The target was riboflavin kinase from Rikenellaceae, the enzyme that phosphorylates riboflavin to flavin mononucleotide. Its site, engaged here by a nanobody, combined strands, helices and a loop leading into the C-terminal helix. All structures and effects on binding were computed rather than measured, and may be mistaken.

Target sequence: MVVEGTVTEGRRLGRELGFPTANIPVPDDFPAEDGVYEAWAETDDGARYRAMSNLGRNPSVGTTERRLETHLFGFDGTLYGRVLRVELGCRIRGERVFASLGELRAQIERDKRTILNLR

Starting nanobody: QVQLQESGGGLVQPGSSLRLSCAASGFTFSKFDMAWVRQAPGKGPEWVSSINNDGSDARYATSVKGRFSISRDNPSKTLYLQMNSLRPEDSAVYYCARILYLSFGPPVDYRGQGTQVTVSS

Modelled complex:
């Protein structure tokens, strides 16, 4: 299952956590459940990275707009304004609410470990 | 039920100080990161400052850095904002907010009724 788009939004919570993310809009009817996925990301120069993606909505703005936020493992640089192709694998968990930034970071670190151990 | 009650606002002259308080109830206060958000008439909400759950990491908007100080007292379930060297542009309703994080998405907040701060020349 593939999502492709131009990367928007650069300065996000992920950068503060050490997991910078690329954000791509997703059609509302995209045939996948919201949640955190293992992924593979291909940059517009043809490089391919293991990744993790969150498919979700922003409830605080009252919009139905879906977004795919993807962290590329081992990537160091900028993707904003570039085209990114993301292939989604297994859904590893649903979205969760966290009380602190530290709890969110700890869960993301566990998610990365889970994805890297899926072989 | 989550409740946040702000207090300590008022009408002051430029250069004055105020200390805002926020009494929290209905949740485990010491578990949550907290913030102050302000809203001036005719403007959207503006993040002012935030502090992590144990009080060890505090952050500030550029417009208030060096003048405002956020703190919390977890035993008394109270959040504070010390505002020094107040300017007319600091005039706003100030809201206490509980921060909820969703995965990589933007944080969701829950805020109280607010307390008015007016700095007039």
């Amino acid at each position: 299952m593939v999502v492709e788009g131009t990367v928007t939004e650069g300065r996000r919570l992920g950068r503060e956590l050490g997991f910078p993310t690329a954000n791509i809009p997703v059609p509302d009817d995209f045939p996948a459940e919201d949640g955190v996925y293992e992924a593979w990301a291909e940059t517009d120069d043809g490089a391919r990275y293991r990744a993790m993606s969150n498919l979700g909505r922003n409830p605080s703005v009252g919009t139905t707009e879906r977004r795919l936020e993807t962290h590329l493992f081992g990537f160091d640089g900028t993707l904003y304004g570039r085209v990114l192709r993301v292939e989604l694998g297994c859904r590893i968990r649903g979205e969760r609410v966290f009380a602190s930034l530290g709890e969110l970071r700890a869960q993301i670190e566990r998610d990365k470990r889970t994805i890297l151990n899926l072989r | 039920q989550v409740q946040l009650q702000e207090s300590g606002g008022g009408l002051v002259q430029p250069g004055s100080s105020l200390r805002l308080s926020c009494a929290a109830s209905g949740f485990t206060f010491s578990k949550f990161d907290m913030a102050w958000v302000r809203q001036a008439p005719g403007k959207g909400p503006e993040w002012v400052s935030s502090i992590n759950n144990d009080g060890s990491d505090a952050r500030y908007a550029t417009s208030v850095k060096g003048r405002f100080s956020i703190s919390r007292d977890n035993p008394s379930k109270t959040l504070y904002l010390q505002m020094n060297s107040l300017r007319p542009e600091d005039s706003a309703v100030y809201y206490c907010a509980r921060i909820l994080y969703l995965s990589f998405g933007p944080p969701v907040d829950y805020r109280g009724q607010g307390t008015q701060v007016t700095v007039s020349s």

Residues are numbered sequentially along each chain, not by an antibody scheme. The binder's CDR1 lay against target residues Ala99 to Leu101, while CDR3 reached from target Val97 and Phe98 across to the strands bearing Asn54 and Glu69. Each mutant was made from and compared with the template, the best design up to that point.

The mutant Y101G+F104L scored below the starting template. In CDR3, Tyr101 had packed against target Leu13, Leu104 and the stretch from Phe98 to Leu101, while Phe104 had rested on target Thr21, Met52, Asn54, Glu69 and Ile108. The mutant could not be placed reliably, plausibly because it had lost so much aromatic surface, though the two swaps could not be judged separately.

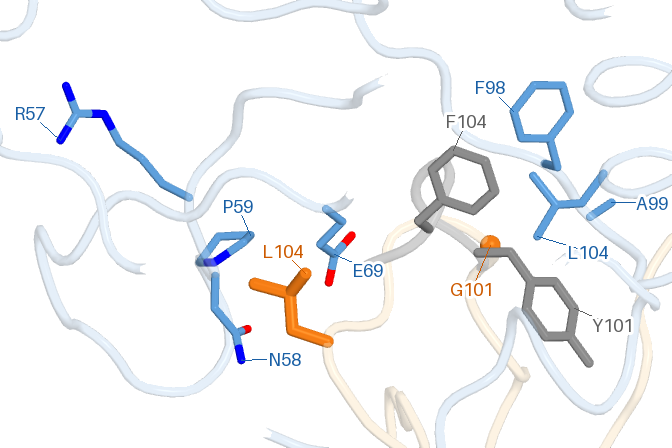
Y101G+F104L laid onto the template's pose near target Glu69, Phe98 and Leu104, with old side chains gray, new ones orange and target residues blue. These views use one predicted model apiece and draw its polar contacts as dashes; only those that persist from model to model count as bonds in the text.

R59N+Y101K was predicted to be deleterious, and its binding mode was uncertain. Arg59 in CDR2 had formed a salt bridge with target Glu16, which neutral asparagine cannot reproduce. Lysine at binder position 101 would also bring a charge among the target's leucines, so either swap could have been responsible.

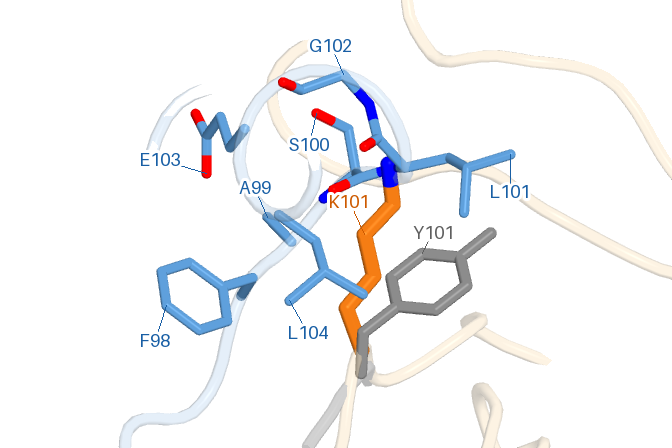
Y101K laid onto the template's pose beside target Phe98, Leu101 and Leu104.

Y101V, a single swap, came out behind in the prediction. Valine kept the position hydrophobic, yet no dependable complex emerged. Its short, branched side chain probably could not span the distance from target Phe98 to Leu13 and Leu104 as the tyrosine had.

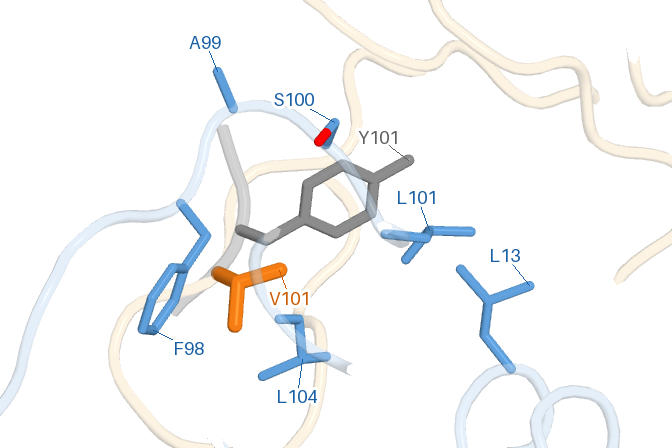
Y101V among target Leu13, Phe98, Leu101 and Leu104.

The calculation disfavored Y101Q+P107N and left its docking unresolved. Binder Pro107 had only grazed target Ser60, although its ring may have stiffened CDR3. Glutamine offered a flexible, polar amide where the binder's tyrosine had laid a flat ring on largely nonpolar neighbors, a likely cost that this pair did not isolate.

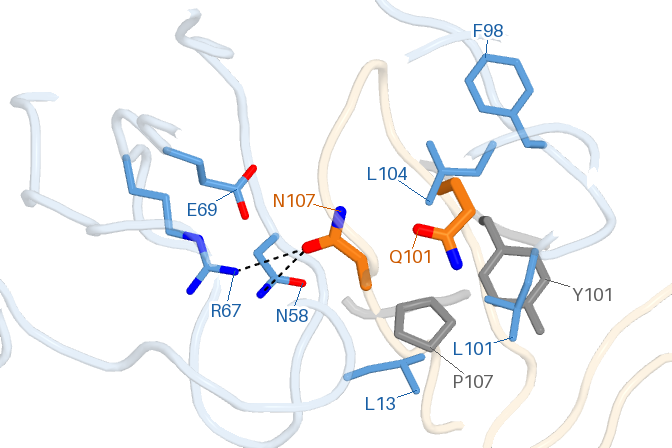
Y101Q+P107N with target Leu13, Asn58, Phe98 and Leu104.

F104L+G105F was expected to hurt binding. The backbone of binder Gly105 had hydrogen-bonded to target Glu69, next to the surface covered by Phe104. Moving the aromatic ring one place along CDR3 gave no trustworthy pose; leucine may have filled that surface less well, or the loop may have accommodated the new ring poorly.

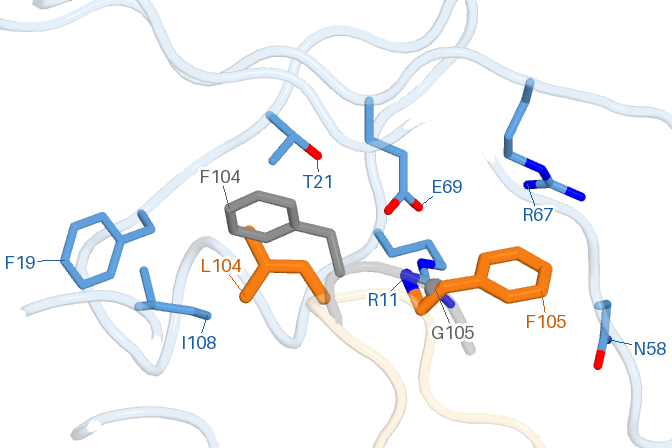
F104L+G105F near target Phe19, Thr21, Glu69 and Ile108.

With D33A, the nanobody scored below the template and lacked a well-defined position. Asp33 in CDR1 had paired backbones with target Ala99, packed on Ser100 and hydrogen-bonded to the backbone of Leu101, where a helix begins. A carboxylate suits the exposed amide groups at the start of a helix, and the loss of this cap probably explained the result.

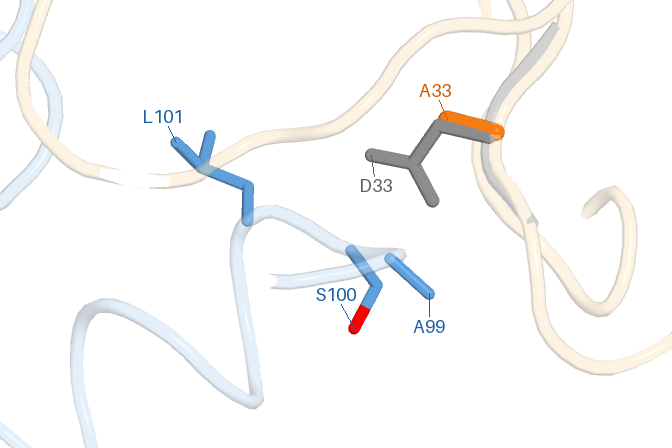
D33A laid onto the template's pose against target Ala99, Ser100 and Leu101.

The neighboring swap F32M was disfavored by the calculation. Binder Phe32 had packed on target Ala99, and with methionine the complex could not be modelled with confidence. Since both side chains are hydrophobic, the shape and rigidity of the ring may have mattered, perhaps also in supporting CDR1.

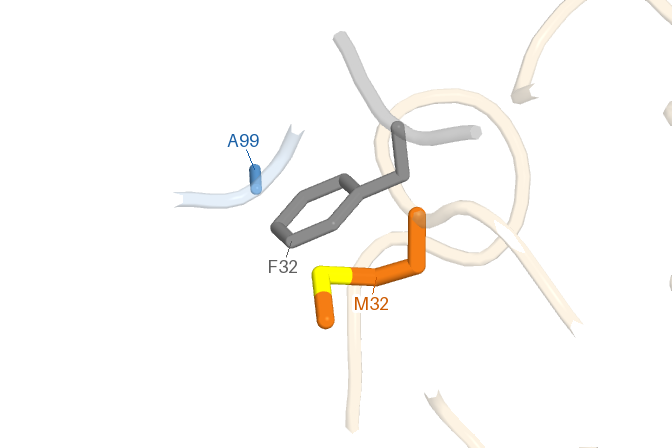
F32M beside target Ala99.

F32V+P106L came out behind in the prediction. It removed the same ring from target Ala99, along with the CDR3 proline that had leaned on target Asn58. Poorer packing and a looser loop were both possible, but the geometry was too uncertain to distinguish them.

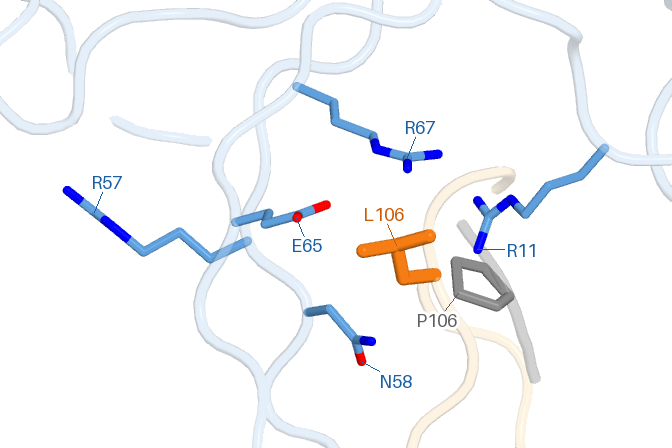
P106L near target Arg11, Arg57, Asn58 and Arg67.

For Y101Q+F104A, the predicted effect was deleterious. Alanine left only a methyl group where the binder's phenylalanine had reached target Thr21, Met52 and Ile108, and glutamine replaced the ring beside target Phe98. As with the earlier removal of both CDR3 rings, no convincing arrangement was found.

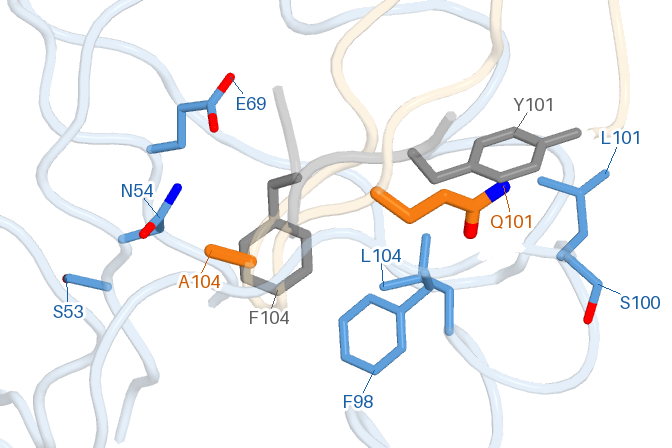
Y101Q+F104A with target Asn54, Glu69, Phe98 and Leu104.

L102R+S103E scored far above the starting design and became the template. Binder Ser103 had simply packed on target Asn54. The glutamate formed a salt bridge with target Arg93, hydrogen-bonded to the backbone of Arg96 and touched Phe98, while its own backbone bonded to Arg11 and Asn54. Binder Arg102 made only glancing contacts, whereas leucine had packed on target Pro59 and Val97. The contacts thus pointed to the glutamate, although neither swap was tested alone. The gain came despite the nearby like charge of target Asp111 and the loss of contact between binder Phe104 and target Ile108.

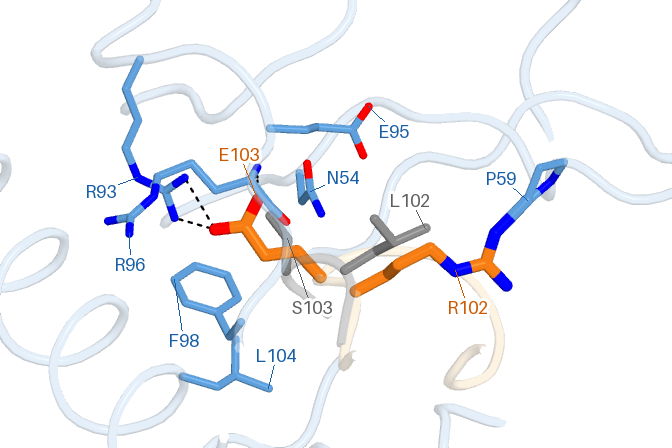
L102R+S103E among target Asn54, Pro59, Arg93, Arg96 and Phe98.

R102I+E103R came out far behind this new template in the prediction. Binder Ile102 packed on target Glu95 and Val97, and binder Arg103 formed salt bridges with target Glu69 and Glu95. However, the pose shifted, the links to target Arg93 and Arg96 disappeared, and binder Arg59 lost its bridge to target Glu16. The new ion pairs apparently did not compensate, a reminder that plausible contacts alone do not establish an improvement.

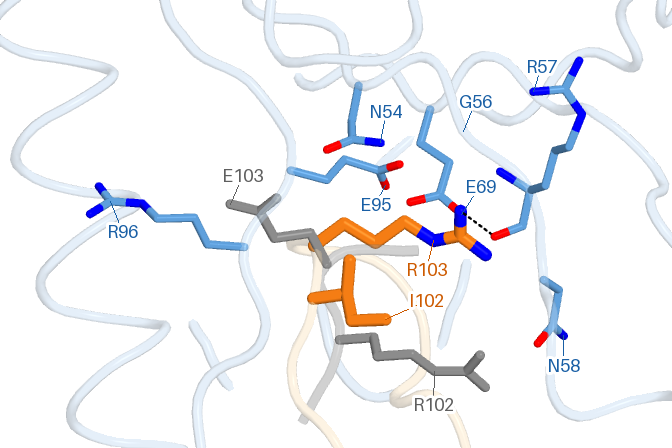
R102I+E103R with target Asn54, Arg57, Glu69 and Glu95.

G105R was predicted to be beneficial and was carried forward. In the template, binder Gly105 had offered a backbone hydrogen bond to target Arg11. Arginine instead bonded to the backbone of target Arg57, packed on Asn58 and formed a salt bridge with Glu95, its long side chain joining strand to loop. Binder Phe104 regained target Ile108, and binder Glu103 lost its bond to Arg11 but no longer sat close to Asp111. From this position, arginine could engage the target's Glu95 without sacrificing the binder's glutamate, which may explain the benefit.

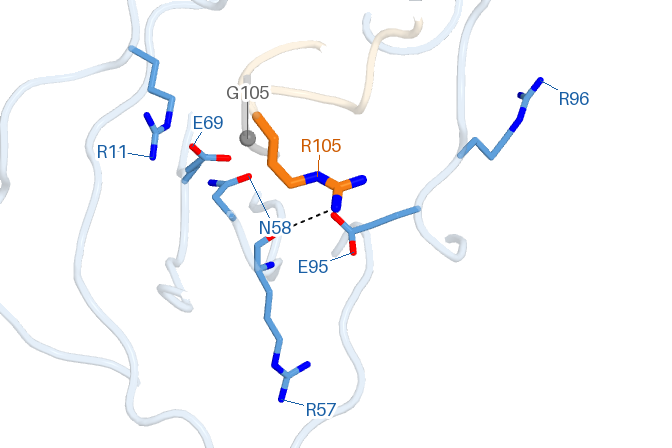
G105R near target Arg11, Arg57, Asn58 and Glu95.

D33E was strongly disfavored by the calculation. The swap preserved the charge and added just one methylene group, yet the nanobody no longer had a credible placement. The hydrogen bond to the backbone of target Leu101 presumably depended on the shorter reach of aspartate.

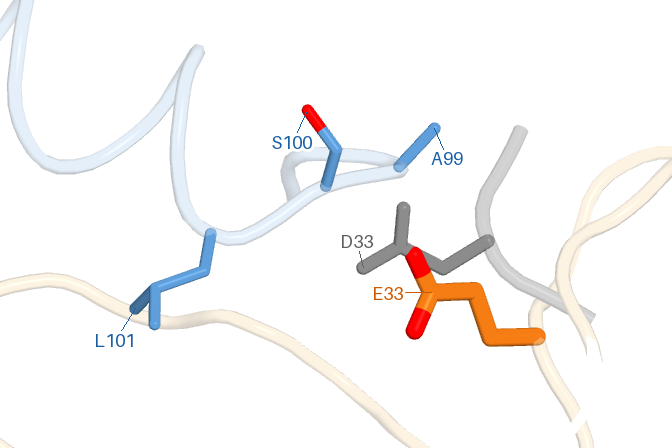
D33E against target Ala99, Ser100 and Leu101.

D33Q+P106Q scored far below the template, with no reliable model of the complex. Glutamine at binder position 33 was both longer than aspartate and uncharged, probably a poor match for the start of the target helix. Loss of binder Pro106, which by then packed on target Arg11, may have added to the cost.

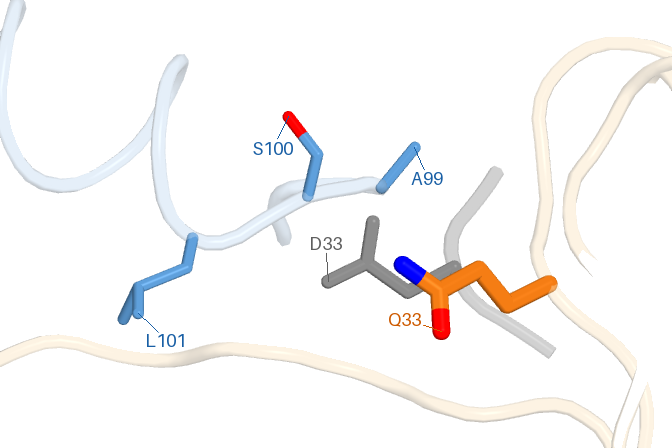
D33Q beside target Ala99, Ser100 and Leu101.

F32H+D33S was expected to hurt considerably. Histidine would set a smaller, more polar ring against target Ala99, and serine, though capable of hydrogen bonding, lacks the charge and reach of aspartate. The pose was indeterminate and the swaps inseparable, but the outcome agreed with every other replacement of binder Asp33.

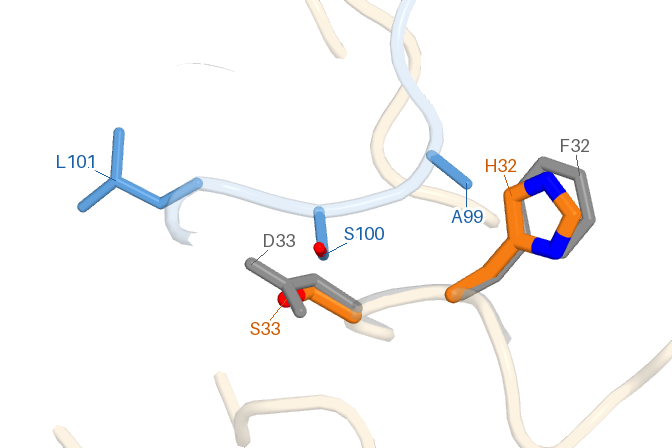
F32H+D33S laid onto the template's pose at target Ala99, Ser100 and Leu101.

K31R+F32Y came out ahead in the prediction, and both swaps were kept. In the template, binder Lys31 had only brushed target Ala99 and Ser100; arginine packed on Ala99 and formed a salt bridge with the target's own Glu103, in the helix. Binder Tyr32 preserved the aromatic contact with target Ala99. The added ion pair was the more visible explanation, though a contribution from tyrosine could not be excluded.

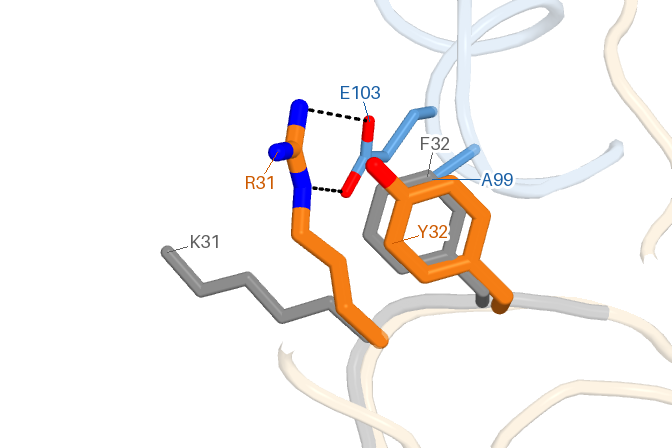
K31R+F32Y with target Ala99 and Glu103.

The best design overall therefore carried K31R+F32Y+L102R+S103E+G105R. It scored far above the start, and its interface was predicted with confidence.

Final nanobody: QVQLQESGGGLVQPGSSLRLSCAASGFTFSRYDMAWVRQAPGKGPEWVSSINNDGSDARYATSVKGRFSISRDNPSKTLYLQMNSLRPEDSAVYYCARILYREFRPPVDYRGQGTQVTVSS

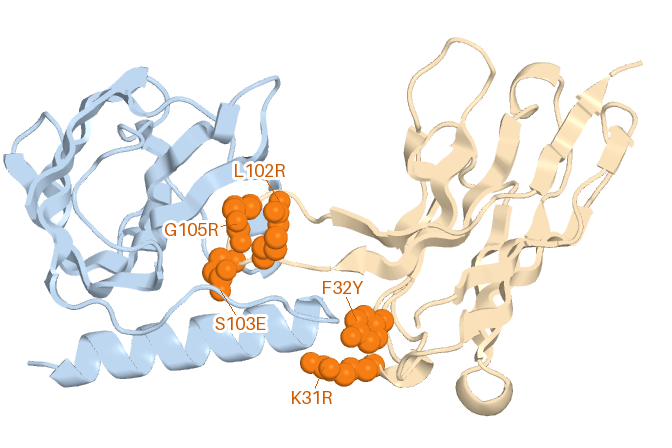
The whole final complex, with the target pale blue, the binder pale orange and side chains that differ from the start as orange spheres.

The predictions favored a binder that held the target's loop from Arg93 to Ser100 and the helix beyond it. Binder Asp33 and Tyr101 paired with the backbone of that loop, the first also offering a short carboxylate to the start of the helix and the second a broad ring to target Phe98, Leu101 and Leu104. Binder Phe104 covered target Leu17, Phe19, Thr21 and Ile108, and an aromatic ring seemed preferable there, although it was never changed alone. At binder position 32, phenylalanine or tyrosine suited target Ala99.

Around this core, the calculation favored matched charges: glutamate at binder position 103 for target Arg93, arginine at 105 for target Glu95, and arginine at 31 for target Glu103, with only the arginine at 105 tested singly. It disfavored mutants that replaced the aromatic rings with smaller or more flexible groups, or altered Asp33 even conservatively. Reversing the charge at binder position 103 and removing the CDR3 prolines also appeared best avoided, though each was tried only alongside another swap.